# Mutations in a nanobody modelled against Primorskyibacter acylphosphatase

Target, acylphosphatase from Primorskyibacter: MTRKIARKARVMGQVQGVAFRTWTQAEARKRDLHGWVRNNDDGSVSAMFIGPEDAVEEMLDRLRDGPGAAAVRDIEVEKLPASPDISGFEITG

Starting nanobody (both chains numbered sequentially): QVQLVESGGGLVQAGGSLRLSCAASGFTSYIDMMAWYRQAPGKEREWVAAIITGSGETKYADSVKGRFTISRDNAKNTVYLQMNSLKPEDTAVYYCYVIAAYSYWGQGTQVTVSA

Predicted starting complex, target first:
Amino acid sequence: MTRKIARKARVMGQVQGVAFRTWTQAEARKRDLHGWVRNNDDGSVSAMFIGPEDAVEEMLDRLRDGPGAAAVRDIEVEKLPASPDISGFEITG
Amino acid sequence: QVQLVESGGGLVQAGGSLRLSCAASGFTSYIDMMAWYRQAPGKEREWVAAIITGSGETKYADSVKGRFTISRDNAKNTVYLQMNSLKPEDTAVYYCYVIAAYSYWGQGTQVTVSA
Repeated sequence: MTRKIARKARVMGQVQGVAFRTWTQAEARKRDLHGWVRNNDDGSVSAMFIGPEDAVEEMLDRLRDGPGAAAVRDIEVEKLPASPDISGFEITG
Repeated sequence: QVQLVESGGGLVQAGGSLRLSCAASGFTSYIDMMAWYRQAPGKEREWVAAIITGSGETKYADSVKGRFTISRDNAKNTVYLQMNSLKPEDTAVYYCYVIAAYSYWGQGTQVTVSA
């Protein structure tokens, strides 16, 4: 039985204005992941992913690709403690 | 510098109420989520309640649903946990937890519920 985990990612590079958030939402929803994604003031994108470990890790690997117009330079990942049951996957900013 | 300051803990009889506060200061980035966790002696730290800043959505652990209410004062970056109908099982150190550019833990505040 796969344990639910939570990860926070901060994605750096050419990742705003290139449909990164809508792409992330679609990819997360395909995997039944919950959480959010938003733009940061410094040009990076932050996201939180909650779900089975294998699905979350696959999603983190997908972030390195991004949508066609994006150029991901680096991703910082933070392990989070046992997470609340958040509904869906939403763009929050 | 980032600071999380919890207050409002104490000793209370079963059936009573307490209100916890966590004042968040020194944040230079958007705060995504504010939450409360608790840790009873000999147990792992567990999630209690959370509030998502953007949507305003609140979530509760099943063990506290209907008894605890999380709320936030956006102007003050302060999150509250109103705890009603307290039970001895609620005895724990309660921690404020904030997700922003990074995640941050408060120092914790002791809540003790006597029979």

All structures here were computed, and every verdict rests on a predicted interface score, not a measured affinity.

1. The first variant combined Tyr30Trp in CDR1 with Tyr102Trp in CDR3. Tyr30 had rested on target Arg38, while Tyr102 only grazed target Lys8, Arg10 and Glu78. The score was essentially unchanged, so the starting design remained the parent. Trp30 kept the Arg38 contact and Trp102 reached target Glu76, but the larger rings brought no evident benefit.

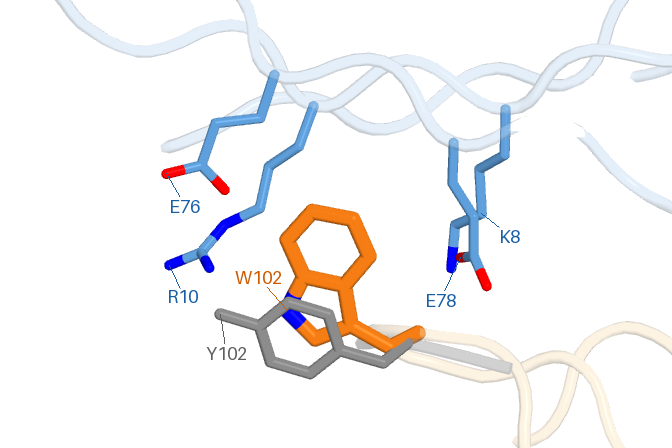
Tyr102Trp near Lys8, Arg10, Glu76 and Glu78, with the old side chain gray, the new one orange and target residues blue. The close-ups each come from a single predicted structure, whose polar contacts are dashed; the description keeps to bonds found in a majority of the models.

2. Asp32Tyr altered a CDR1 residue that lay against target Trp36 and formed a salt bridge with target Arg38; Ala50Tyr altered a CDR2 residue touching target Pro84. The variant was far inferior by the score and could not be placed reliably on the target. Lost charge pairing or crowding by either ring may have been responsible.

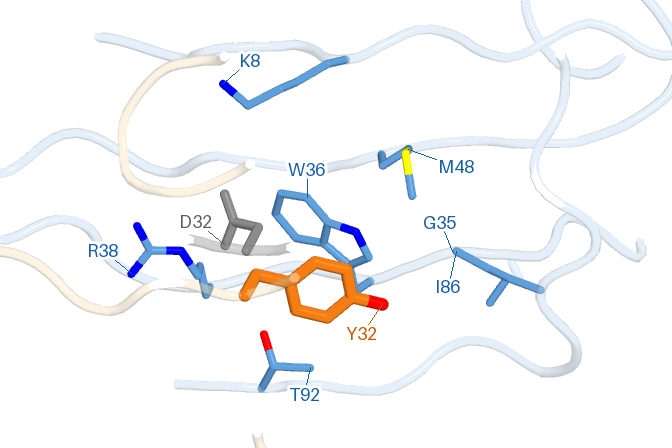
Asp32Tyr among target residues including Trp36 and Arg38.

3. Ala100Ser and Ala101Met changed adjacent CDR3 residues whose backbones hydrogen-bonded to target Lys8. This variant was superior by the score and became the parent. Both backbone bonds survived, and Met101 additionally lay against target Arg10, Asn40 and Asp42. Its long, flexible side chain plausibly covered surface beyond alanine's reach, although Ser100 may also have contributed.

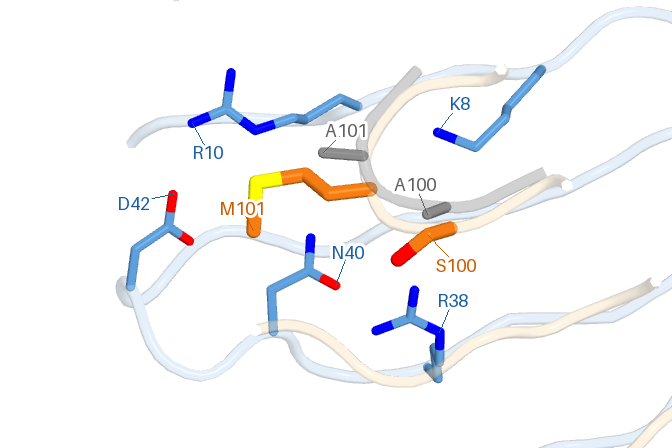
Ala101Met and Ala100Ser beside target Lys8, Arg10, Asn40 and Asp42.

4. Met101Thr shortened that side chain, and Ser103Asn replaced a CDR3 serine hydrogen-bonded to target Glu78. By the score, the result was far inferior. Asn103 bonded to both Glu78 and target Lys8, but Thr101 retained only its backbone bond, and binder Tyr97 left target Pro81. The added hydrogen bond apparently could not offset the other changes.

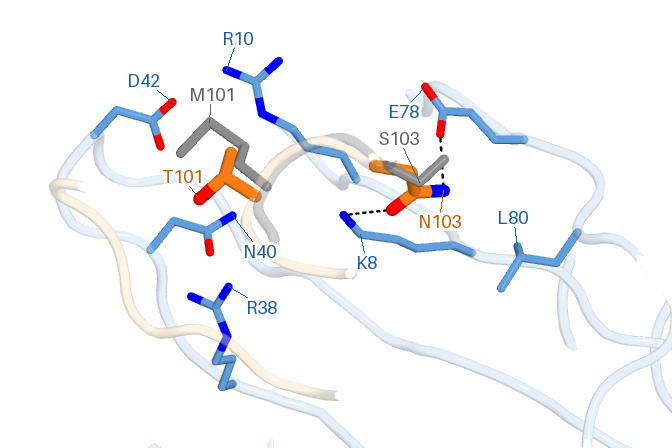
Met101Thr and Ser103Asn with target Lys8, Arg10, Asn40, Asp42 and Glu78.

5. Tyr97Ala removed a CDR3 ring from target Pro81, while Ser100Tyr added one where the backbone bonded to target Lys8. The variant proved far inferior, with no dependable model of the complex. A gap at position 97 or excess bulk at 100 could account for this.

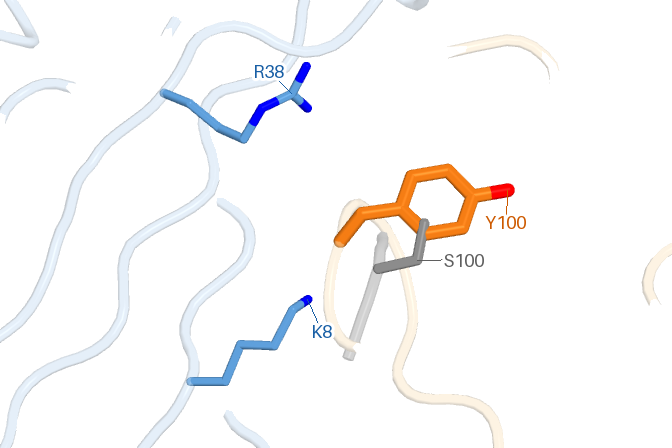
Ser100Tyr near target Lys8 and Arg38.

6. Asp32Met was paired with Ile99Tyr. Asp32 had supplied the salt bridge to target Arg38, and Ile99 in CDR3 had nestled against target Lys8, Trp36 and Met48. The score marked the pair as far inferior, and the binding geometry became uncertain. Both old residues bordered Trp36, where there may have been little room for larger side chains.

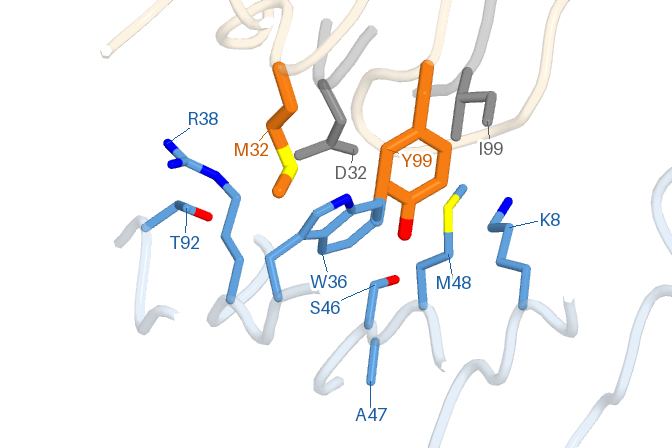
Ile99Tyr and Asp32Met around target Lys8, Trp36, Arg38 and Met48.

7. Tyr30Asp and Tyr97Asp exchanged two rings for carboxylates. In the parent, Tyr30 lay on target Arg38 and bonded to it through the backbone, while Tyr97 covered target Pro81. This variant was far inferior by the score and yielded no trustworthy pose. A short, charged side chain was probably a poor substitute for a broad packing surface at one or both sites.

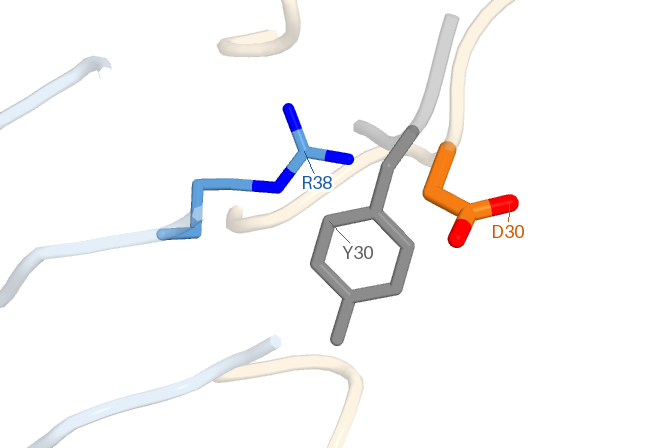
Tyr30Asp beside target Arg38.

8. Tyr30Asp, again replacing the ring on target Arg38, was next combined with Ala50Phe, at the contact with target Pro84. The outcome was far inferior to the parent. Asp30 scarcely reached Arg38 despite their opposite charges. Phe50 met target Pro81, Ala82 and Pro84, but binder Tyr37, Trp47 and Ile52 lost their packing on that loop, suggesting that the ring had displaced its neighbours.

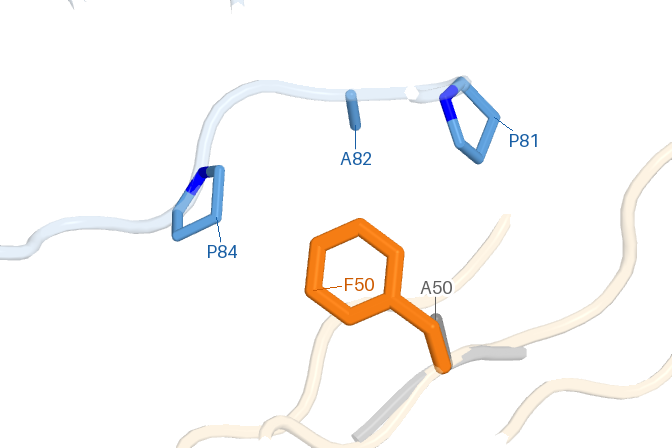
Ala50Phe with target Pro81, Ala82 and Pro84, the old binder being superimposed on the new pose.

9. Ile99Ser changed the residue against target Lys8, Trp36 and Met48, and Met101Ile the one spanning target Arg10, Asn40 and Asp42. The variant was level with the parent, which was retained. Ser99 hydrogen-bonded to Lys8, and Ile101 touched only Asn40. Binder Glu57 and Lys59 gained contacts around target Ile86, so gains and losses may have cancelled.

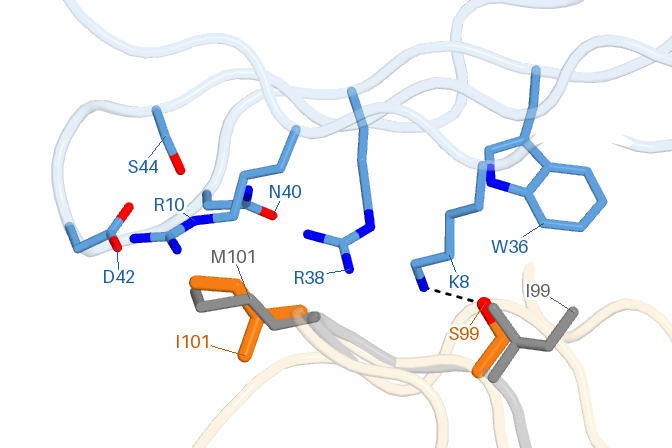
Met101Ile and Ile99Ser near target Lys8, Arg10, Trp36, Asn40 and Asp42.

10. Ala50Val introduced branching beside target Pro84, and Ser103Tyr replaced the serine bonded to target Glu78. Judged by the score, the variant was far inferior. No convincing complex emerged, leaving the cause open, though either position might have been unable to accommodate added hydrophobic bulk.

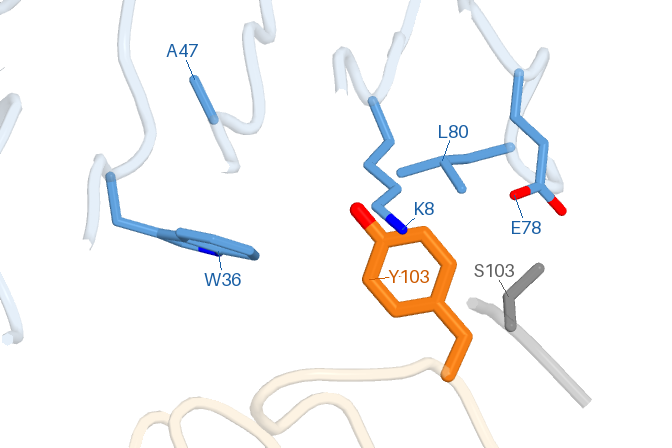
Ser103Tyr among target residues including Lys8, Glu78 and Leu80.

11. Asp32Asn neutralized the partner of target Arg38, while Ile99Asp put a charge at the contact with target Lys8, Trp36 and Met48. The score hardly moved, and the parent stood. Asn32 stayed on Trp36 and hydrogen-bonded to target Thr92; Asp99 formed a salt bridge with Lys8 and a hydrogen bond with Trp36. One ion pair may have compensated for the other.

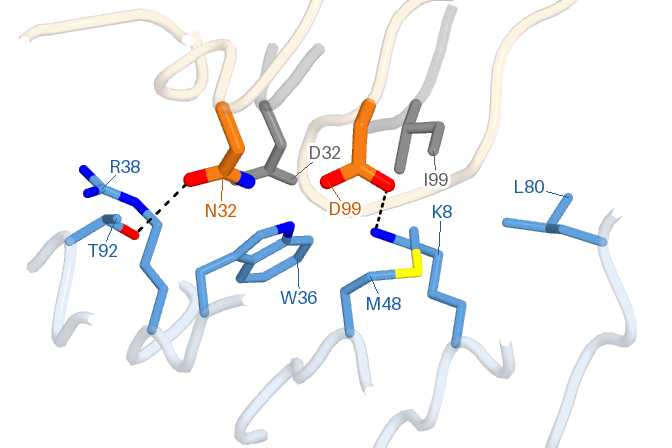
Ile99Asp and Asp32Asn with target Lys8, Trp36, Arg38 and Thr92.

12. Asp32Ser removed the carboxylate paired with target Arg38, and Tyr102Phe removed a hydroxyl from a residue now hydrogen-bonded to target Arg10. The variant was inferior by the score. Phe102 lay against Arg10 and Ser32 against target Trp36, but the salt bridge and binder Tyr30's backbone bond to Arg38 were gone. An uncompensated loss at Arg38 was a plausible cause.

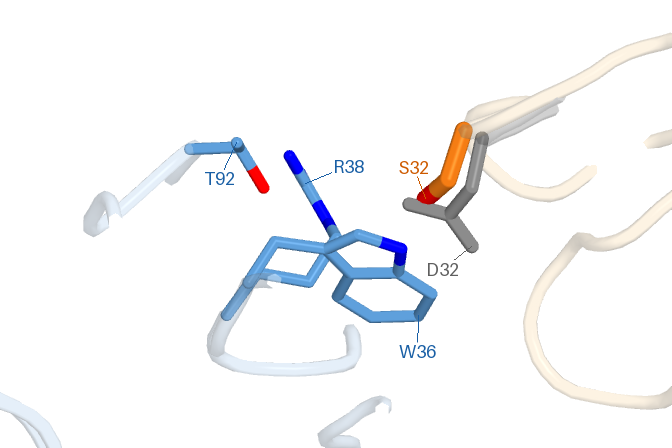
Asp32Ser beside target Trp36, Arg38 and Thr92.

13. Tyr97Trp enlarged the ring on target Pro81, and Ile99Pro replaced the residue against target Lys8, Trp36 and Met48. This combination was far inferior. Trp97 moved to target Met48 and Leu80, while Pro99 kept Lys8 and Trp36. Binder Tyr30, Asp32 and Ala50 all lost packing contacts, as though the larger ring or proline's constrained backbone had shifted the nanobody.

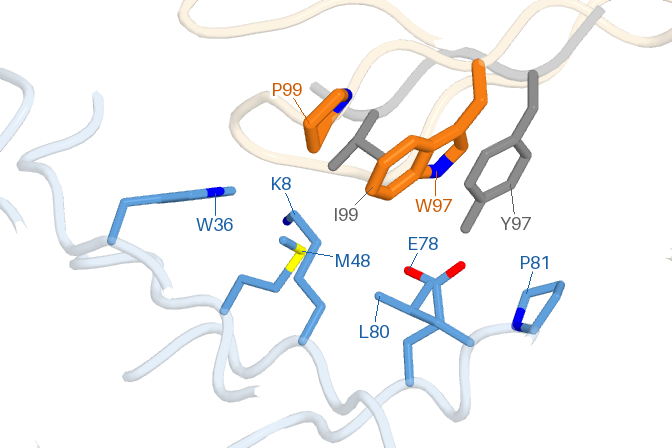
Ile99Pro and Tyr97Trp near target Lys8, Trp36, Met48, Leu80 and Pro81.

14. Ala50Asn and Gly54Ser both lay in CDR2, where Ala50 touched target Pro84 and Gly54 had no consistent partner. The variant was far superior by the score and became the parent. Asn50 hydrogen-bonded to the backbone of target Asp85, and Ser54 met target Thr92. Binder Met33, Trp47 and Glu57 also gained contacts along the target's Pro84–Ser87 stretch. An amide probably suited this loop's exposed backbone better than the earlier hydrophobic replacements, although the two mutations were never separated.

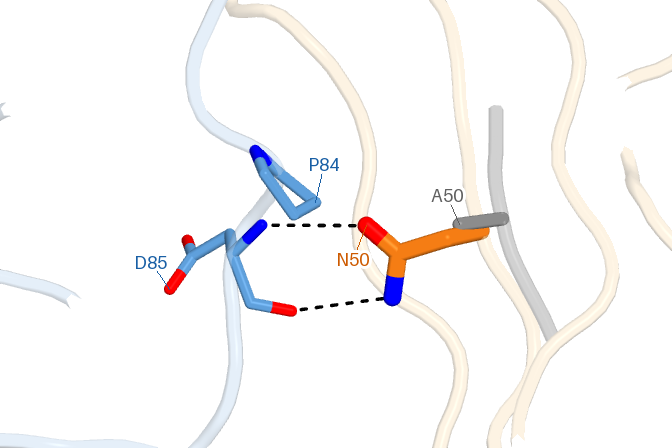
Ala50Asn beside target Pro84 and Asp85.

15. Tyr97Ile and Tyr102Ile replaced two CDR3 rings. In the new parent, Tyr97 touched target Leu80 and bonded to target Glu78, while Tyr102 lay on and bonded to target Arg10. The score was comparable, and neither mutation was kept. Ile97 merely brushed Leu80, and Ile102 target Lys8. Binder Met33 and Ile99 gained some packing, but the contacts did not clearly explain why the losses cost so little.

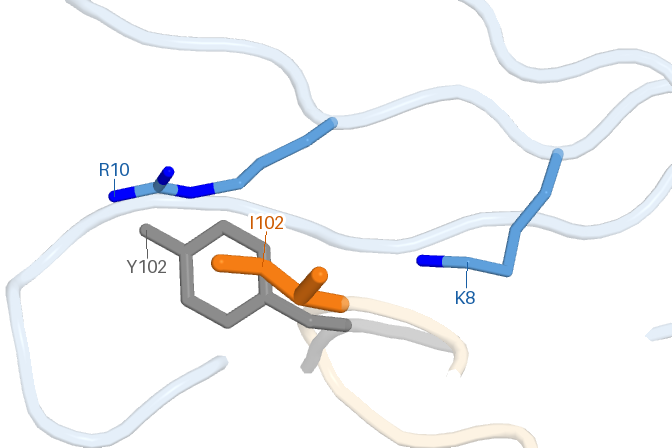
Tyr102Ile near target Lys8 and Arg10.

16. Ile99Ala trimmed the side chain against target Lys8 and Trp36, and Tyr102Phe again removed the hydroxyl at target Arg10. Superior by the score, this variant became the parent. Ala99 kept both partners and Phe102 still lay on Arg10, while binder Tyr97 lost its bond to target Glu78. No new contact explained the gain; a smaller residue at 99 may have let CDR3 settle more easily.

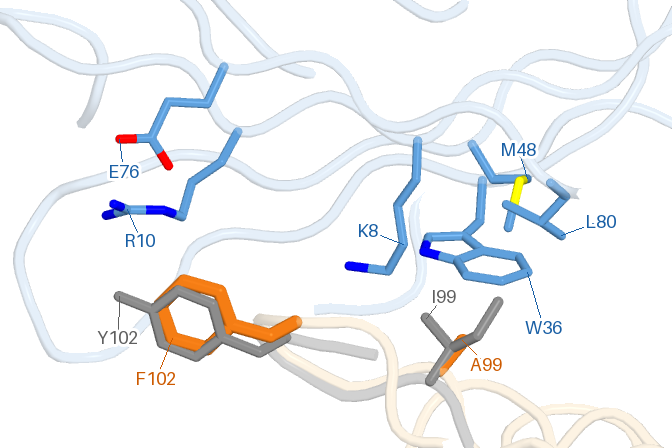
Ile99Ala and Tyr102Phe with target Lys8, Arg10 and Trp36.

17. Asp32Ser, at the salt bridge to target Arg38, was combined with Ser54Leu, at the contact with target Thr92. The score rated the variant inferior. Ser32 hydrogen-bonded to Arg38 and Thr92, and Leu54 stayed on Thr92, but binder Ala99 lost target Lys8. Together with variant 12, this suggested that serine could not fully replace the charged aspartate, though neither variant isolated it.

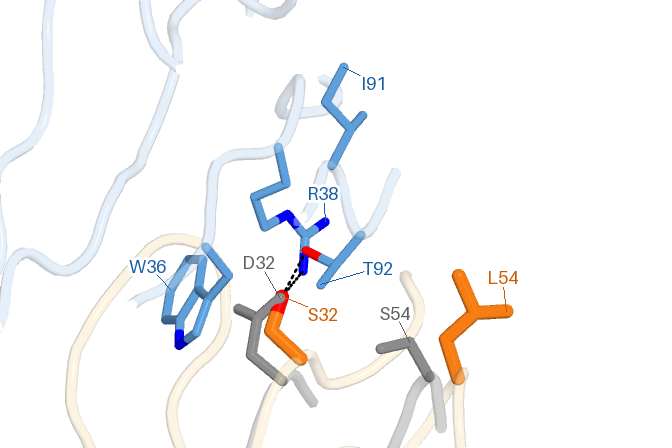
Asp32Ser and Ser54Leu near target Trp36, Arg38 and Thr92.

18. Tyr30Leu changed the residue on target Arg38, and Tyr97Phe the one on target Leu80. The variant was on a par with the parent and was not adopted. Both contacts persisted, and Leu30 added a backbone bond to Arg38. Nonpolar surface seemed sufficient at these sites, without either hydroxyl.

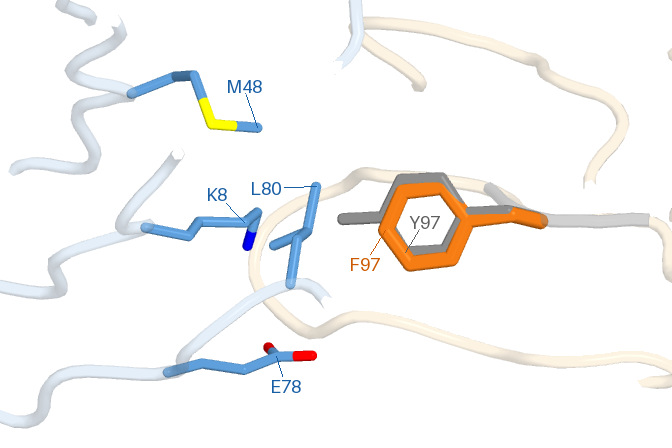
Tyr97Phe among target Lys8, Met48, Glu78 and Leu80.

The best design was variant 16, carrying Ala50Asn, Gly54Ser, Ile99Ala, Ala100Ser, Ala101Met and Tyr102Phe. It was far superior to the starting nanobody by the score, and its interface was predicted with confidence.

Final sequence: QVQLVESGGGLVQAGGSLRLSCAASGFTSYIDMMAWYRQAPGKEREWVANIITSSGETKYADSVKGRFTISRDNAKNTVYLQMNSLKPEDTAVYYCYVASMFSYWGQGTQVTVSA

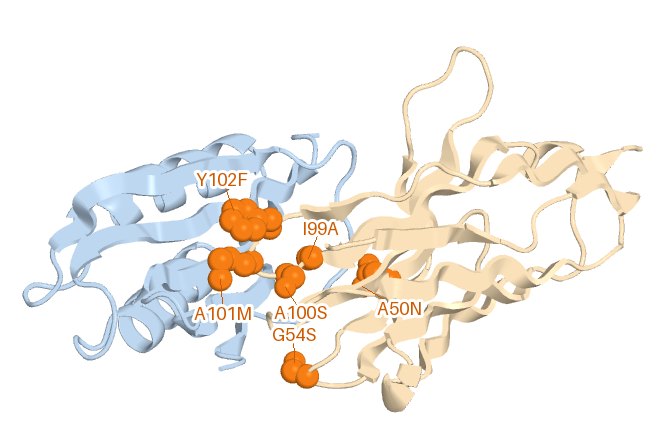
The final complex, with the target pale blue, the binder pale orange and side chains differing from the start shown as orange spheres.

Because mutations were made in pairs, preferences at single positions remained inferences. On the target's strands, the predictions favored Asp32 paired with Arg38, a sizeable uncharged residue at binder position 30, and a small one at 99 against Lys8 and Trp36. They also favored backbone bonds from binder positions 100 and 101 to Lys8, a long Met101 across Arg10, Asn40 and Asp42, Phe102 on Arg10, and a compact Ser103 bonded to Glu78.

Along the target's Leu80–Ser87 loop, the predictions favored polar Asn50 at the Asp85 backbone, together with Ser54 at nearby Thr92. Binder Tyr37, Trp47, Ile52 and Trp105 supplied packing, and Glu57 and Lys59 bonded to target Ser87. Binder position 97 accepted tyrosine, phenylalanine or isoleucine.

The predictions disfavored variants with aspartate at binder position 30; serine or bulky residues at 32; valine or aromatic rings at 50; alanine, aspartate or tryptophan at 97; tyrosine or proline at 99; tyrosine at 100; threonine at 101; or larger residues at 103.